# Substitutions in a minibinder against a GrpE homolog

The target is a GrpE protein homolog from Protostomia.

Target sequence: MNASETNGQNSANEDNELSRMRDENKKLIDLVAEIDDKYKRSLADAENTRIRMRKQVDDAKVYGIQSFCKDLLEVADVLHTAVDSVPQEAIRGDNKVLKSLYSGLEMTEKQLQTVFRRHGLIQMNPIGEKFDPNSHHALFEALVPDKEPGSVATVTKVGYKLHDRTIRPAMVGVVKANP

Starting binder sequence: MKIIIDVYIENKNGEIKLFAIFILKSDDDDEIKEALKAIFKFIDELYNKAVDDEDDKLYIYIEYIN

Here is the predicted structure of the unmutated complex.
Amino acid sequence: MNASETNGQNSANEDNELSRMRDENKKLIDLVAEIDDKYKRSLADAENTRIRMRKQVDDAKVYGIQSFCKDLLEVADVLHTAVDSVPQEAIRGDNKVLKSLYSGLEMTEKQLQTVFRRHGLIQMNPIGEKFDPNSHHALFEALVPDKEPGSVATVTKVGYKLHDRTIRPAMVGVVKANP
Amino acid sequence: MKIIIDVYIENKNGEIKLFAIFILKSDDDDEIKEALKAIFKFIDELYNKAVDDEDDKLYIYIEYIN
């Protein structure tokens, strides 16, 4: 009786300590799992941040000249106007000085467009093409004979893209369908 | 603001034809100015292509619709 009760207390104390140790071990296992999950989430967050930062760097390399390019478009417009202002009959005439000047201006304009293309700056002159609201801005609609509805009837100001980004739409008049 | 421009041509025989209609819709004064310049330049280009005789007359009517 007393030996059984003494063994019962000693066995109960060992069972209580084993149970407490099992509870502590379960808490530690759950804590390790929680820490591991937070660690894995932190790795995923770091990778997502790295991808985002890489894209920002790549975009800055490609589009960092956008503001400068946009200002240069006005210079390109003035140069084109100067070349376009020379009457064709004056060029065909006998004025050698005018012919040389015109040739120099025309070559300058071509070289400027070559430099633009080298930096990814591409002119859009969509006369006769289908109107594209992503790249073109319609200033007016025209009901005119013998032109395909929805096409660009005239280009008043050329547009420009820097790589895949339109930095200035082409300013156009669009042919409207006759009702 | 909406602006409609009707263009008519009268030939030597006194026959009057509708030549073109232009429709401009904008609330931006600078855009309106640019569009009008472009419209009149385009009318001139169309007239020069279309005329058989420089004596043909152009009649241009402008309507403003607020």
């Amino acid at each position: 009786m007393n030996a059984s009760e003494t063994n019962g207390q000693n066995s109960a104390n060992e069972d209580n300590e084993l149970s407490r140790m099992r509870d502590e071990n379960k808490k530690l296992i759950d804590l390790v799992a929680e820490i591991d999950d937070k660690y894995k989430r932190s790795l995923a967050d770091a990778e997502n941040t790295r991808i985002r930062m890489r894209k920002q760097v790549d975009d800055a390399k490609v589009y960092g000249i956008q503001s400068f390019c946009k200002d240069l478009l006005e210079v390109a417009d003035v140069l084109h106007t100067a070349v376009d202002s020379v009457p064709q009959e004056a060029i065909r005439g006998d004025n050698k000085v005018l012919k040389s000047l015109y040739s120099g201006l025309e070559m300058t304009e071509k070289q400027l467009q070559t430099v633009f293309r080298r930096h990814g700056l591409i002119q859009m002159n969509p006369i006769g093409e289908k109107f594209d609201p992503n790249s073109h801005h319609a200033l007016f609609e025209a009901l005119v004979p013998d032109k395909e509805p929805g096409s660009v009837a005239t280009v008043t100001k050329v547009g420009y893209k820097l790589h895949d980004r339109t930095i200035r739409p082409a300013m156009v008049g669009v042919v409207k369908a006759n009702p | 603001m909406k602006i409609i421009i009707d263009v008519y041509i009268e030939n030597k025989n006194g026959e009057i034809k509708l030549f073109a209609i232009f429709i401009l819709k904008s609330d931006d004064d600078d855009e309106i100015k640019e569009a009008l310049k472009a419209i009149f330049k385009f009318i001139d280009e169309l007239y020069n292509k279309a005329v058989d005789d420089e004596d043909d007359k152009l009649y241009i009517y402008i309507e403003y619709i607020n």

All structures and binding outcomes here are computed predictions, not measurements.

## Variant 1

What is the likely effect of K37->S with F42->Y in the binder's first helix?

Prediction: Likely a gain in binding. Position 37 makes no lasting target contact as lysine or serine. Y42 rests on the target's A153 and T154 as phenylalanine does, keeping the ring and adding a hydroxyl. The contacts do not explain the gain, and neither substitution can be credited alone. Both are kept in the reference, the best design so far.

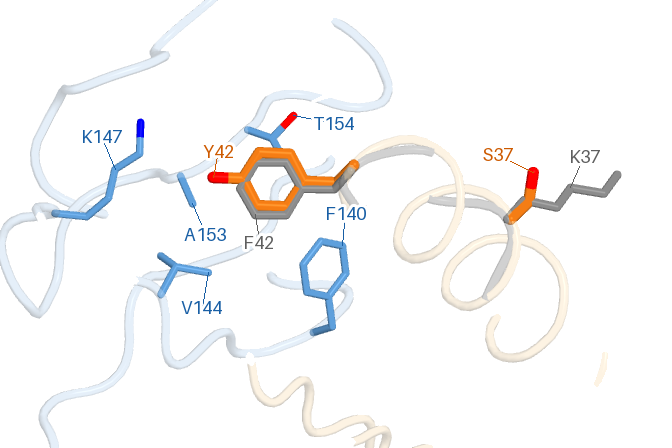
F42->Y and K37->S, with old side chains gray, new ones orange and target residues, including A153 and T154, blue. In every panel, a dashed line is a polar contact in that particular model; a bond that most other predictions lack is treated as absent in the text.

## Variant 2

Is the Y42->M variant predicted to bind more strongly?

Prediction: No, it appears comparable, so the reference stands. Flexible methionine keeps the contacts with target A153 and T154 and also reaches V144 and K147. Binder E31 gains contact with target L139, and binder E34 hydrogen-bonds to target T156, yet these additions bring no clear benefit.

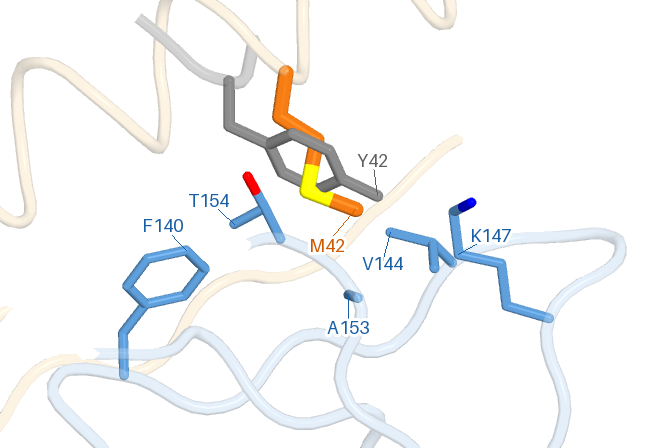
Y42->M with target V144, K147, A153 and T154.

## Variant 3

With A35->L, would the binder be expected to hold the target more firmly?

Prediction: No, far less firmly. This helix position still meets target L139, but binder E34 loses that contact and binder E31 loses its hydrogen bond to target H137. Leucine may be too bulky here, wedging the helix away.

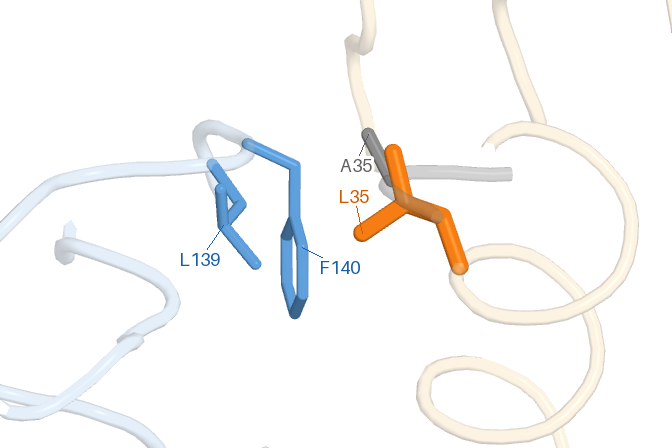
A35->L with target L139 and F140.

## Variant 4

Is predicted binding better after L24->I and Y42->P?

Prediction: No, it is worse. I24, on the binder's second strand, only grazes the target, much as leucine does. P42 gives up the contacts with target A153 and T154, and binder K25 ends up near the like-charged target K176. Proline, which tends to disrupt helices, is the likelier cause, though it is not tested alone.

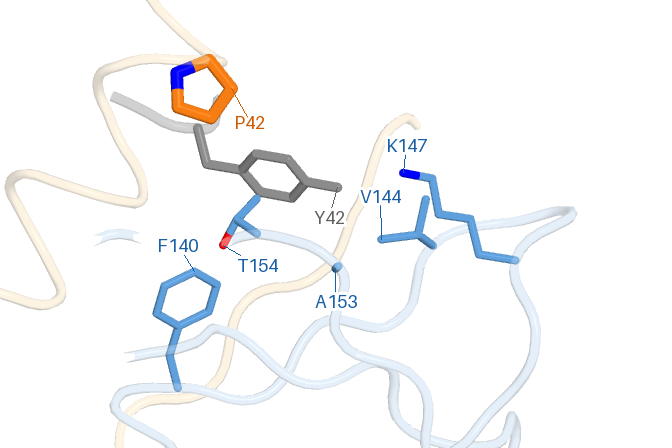
Y42->P with target F140, A153 and T154.

## Variant 5

Is L24->M an upgrade in the model?

Prediction: No, more of a sidegrade. Leucine just brushes target L139, while methionine settles against target F140. Exchanging one hydrophobic side chain for another seems tolerated here, and the reference keeps L24.

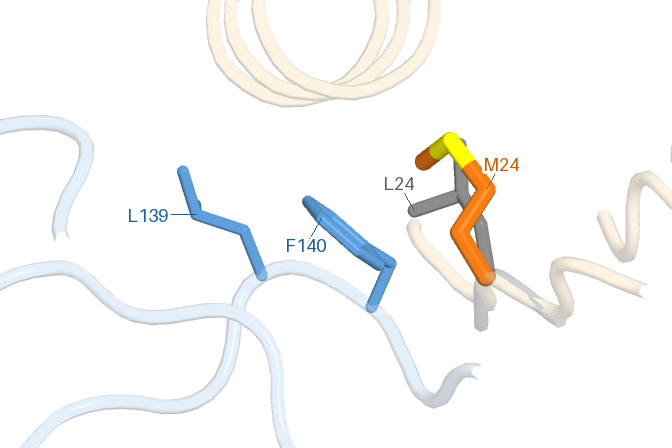
L24->M with target L139 and F140.

## Variant 6

Does I39->Q tighten or loosen the modelled complex?

Prediction: It loosens the complex greatly. In the reference, I39 on the binder's helix lies against the ring of target F140. With glutamine, the binder can no longer be placed reliably. A polar amide is probably a poor replacement at this hydrophobic contact.

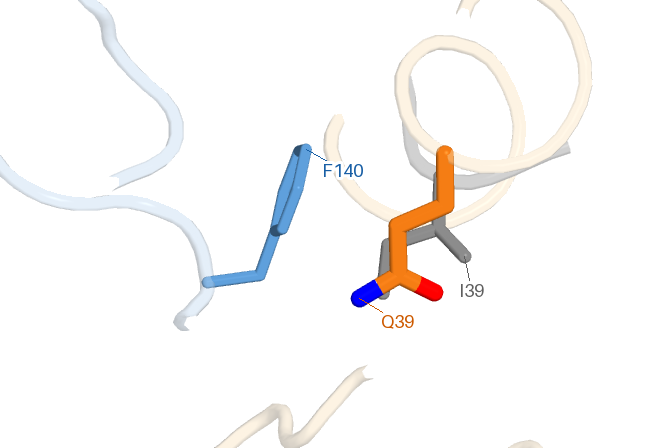
I39->Q with target F140.

## Variant 7

What is the likely effect of I39->F?

Prediction: Likely a large loss in binding. Isoleucine's contact with target F140 again gives way to an uncertain binding arrangement. Since phenylalanine is also hydrophobic, the position seems to depend on size and shape too.

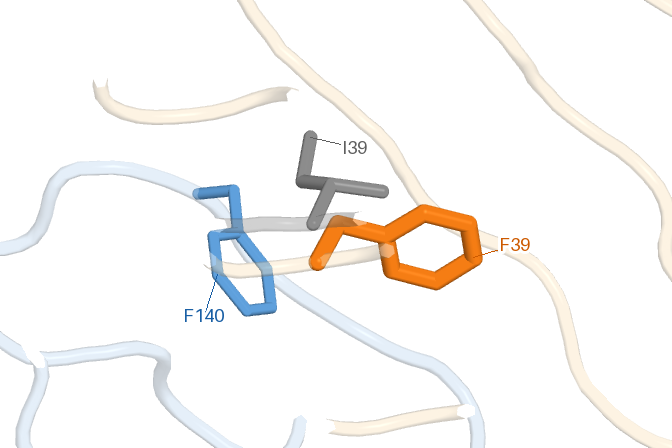
I39->F with target F140.

## Variant 8

Is the L46->W variant predicted to bind more strongly?

Prediction: No, it appears to bind more weakly. L46, farther along the helix, skims target V144, while tryptophan finds no stable contact. Binder E31 gains contact with target L139, but binder Y42 loses target A153. The large ring may disturb the neighbouring packing.

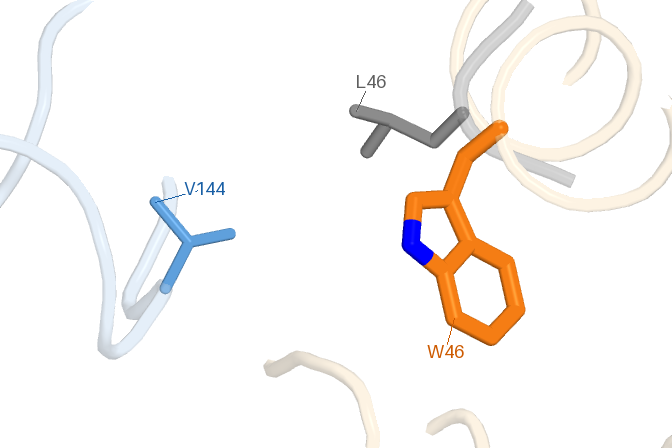
L46->W with target V144.

## Variant 9

With I21->L and K41->V, would the modelled binder hold on more firmly?

Prediction: No, about as firmly as before. On the second strand, L21 preserves both the backbone hydrogen bond and the packing with target L143. On the helix, V41 drops lysine's faint contact with target D84. Little changes at the interface, and neither substitution is kept.

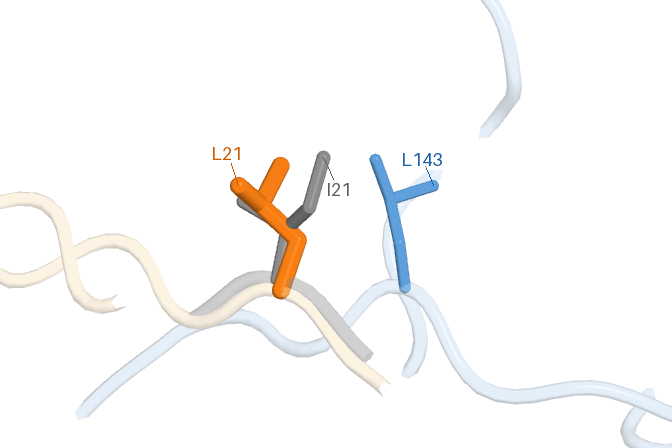
I21->L with target L143.

## Variant 10

Is predicted binding better after E45->Y?

Prediction: No, it is essentially unchanged. E45 on the helix hardly reaches target T154, and tyrosine forms no consistent contact. The position appears peripheral, and the reference keeps glutamate.

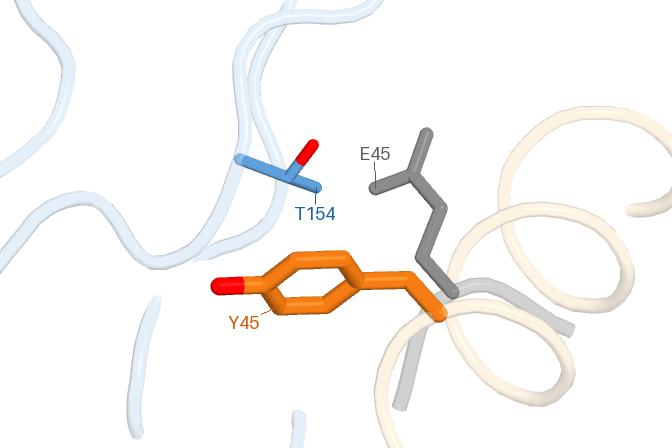
E45->Y with target T154.

## Variant 11

Is I21->T a predicted upgrade?

Prediction: No, it is about level with the reference, which keeps I21. Threonine, like isoleucine and leucine, lies against target L143 and holds the backbone hydrogen bond to it. That bond uses no side-chain atoms, which may explain why a smaller, more polar residue is tolerated.

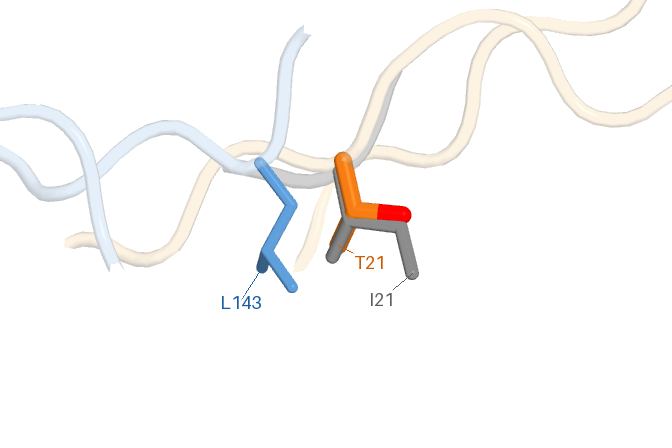
I21->T with target L143.

## Variant 12

Does F22->V tighten or loosen the modelled complex?

Prediction: It loosens the complex. F22 on the second strand spans target F140 and A142, whereas valine reaches only F140. Binder Y42 picks up contact with target F140, but this apparently does not make up for the ring's broad hydrophobic surface.

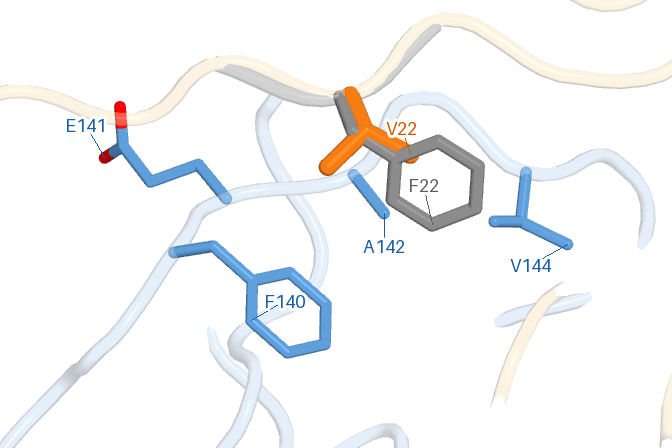
F22->V with target F140, E141, A142 and V144.

## Variant 13

What is the likely effect of I39->Y?

Prediction: Likely a large loss in binding. The reference sets I39 against target F140, but tyrosine leaves the binder without a dependable placement. Together with glutamine and phenylalanine, this suggests a need for a compact, branched, nonpolar side chain.

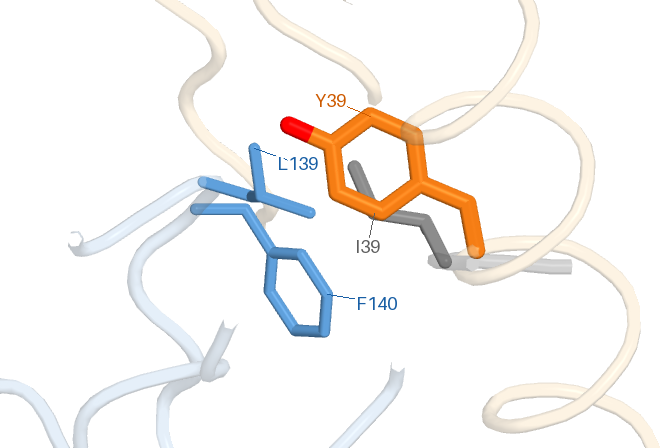
I39->Y with target L139 and F140.

## Variant 14

Is the variant with F19->Y and E31->L predicted to bind more strongly?

Prediction: No, it appears to bind more weakly. On the second strand, Y19 turns a glancing contact with target P145 into a fuller one. On the helix, L31 cannot make glutamate's hydrogen bond to target H137. Losing that bond is a plausible cause, though neither substitution is tested separately.

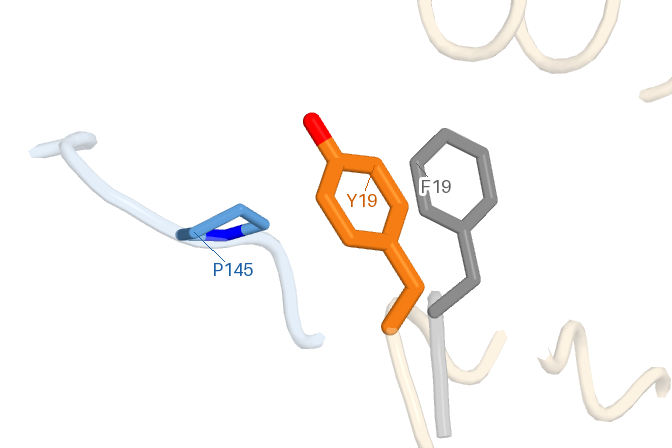
F19->Y with target P145.

## Variant 15

With E34->L, would the binder be expected to hold the target more firmly?

Prediction: Yes, more firmly. Glutamate at this helix position leans on target L139, while leucine covers both L139 and T156. An uncharged side chain probably suits the target's leucine and the methyl group of its threonine better. L34 joins the reference.

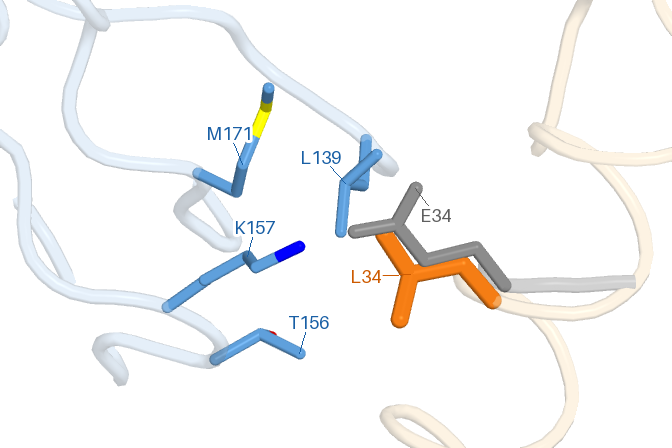
E34->L with target L139, T156, K157 and M171.

## Variant 16

Is predicted binding better after A38->G?

Prediction: Better, yes. Alanine sits against target T156, whereas glycine only grazes T156 and F140. Binder L34, one helical turn away, now also reaches target K157 and M171. Removing the methyl group may let the helix settle closer, outweighing glycine's usual cost to helix stability. G38 is kept.

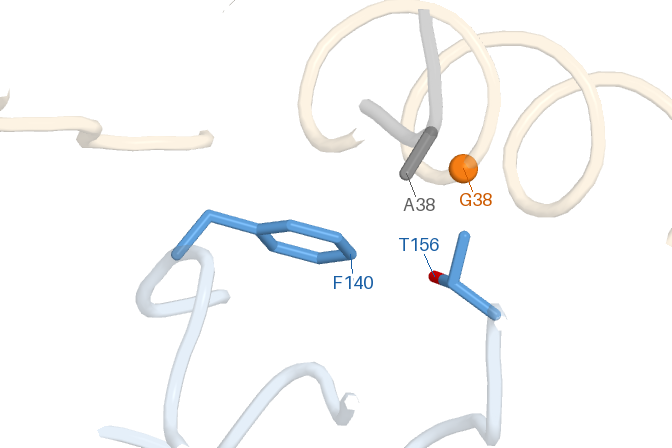
A38->G with target F140 and T156.

## Which design comes out best?

Variant 16 does, carrying E34->L, K37->S, A38->G and F42->Y. It is predicted to bind far better than the starting design, with a confidently modelled interface.

Final binder sequence: MKIIIDVYIENKNGEIKLFAIFILKSDDDDEIKLALSGIFKYIDELYNKAVDDEDDKLYIYIEYIN

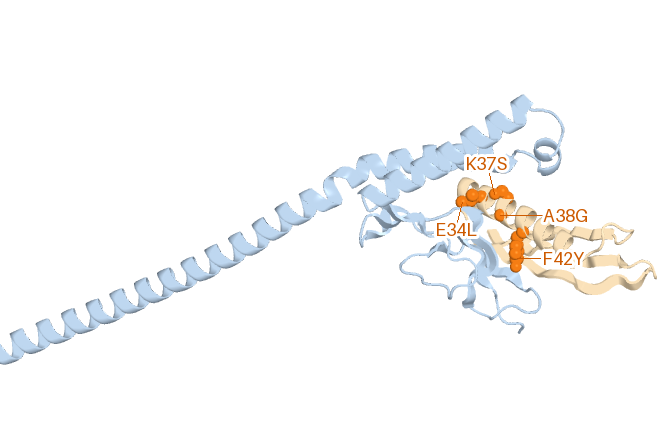
The whole final complex, with the target pale blue, the binder pale orange and side chains that differ from the start as orange spheres.

## What does this target want from a binder?

The predictions favor a strand and a helix working together. On the strand, binder I21 and I23 form backbone hydrogen bonds with target L143 and E141, respectively. Position 21 tolerates leucine or threonine, while position 22 does better with a broad ring across target F140 and A142.

On the helix, the predictions favor isoleucine at 39 against target F140, and leucine at 34 across target L139, T156, K157 and M171, with small residues between them at 35 and 38. Tyrosine or methionine at 42 covers target A153 and T154. Binder E31's hydrogen bond to target H137 seems worth preserving. Binder K41 forms a salt bridge with target D84 in the final model, though that bridge's value is untested.

The predictions argue most strongly against glutamine or aromatic rings at binder position 39 and bulk at 35. They also disfavor shrinking F22 to valine, tryptophan at 46 and, probably, proline at 42.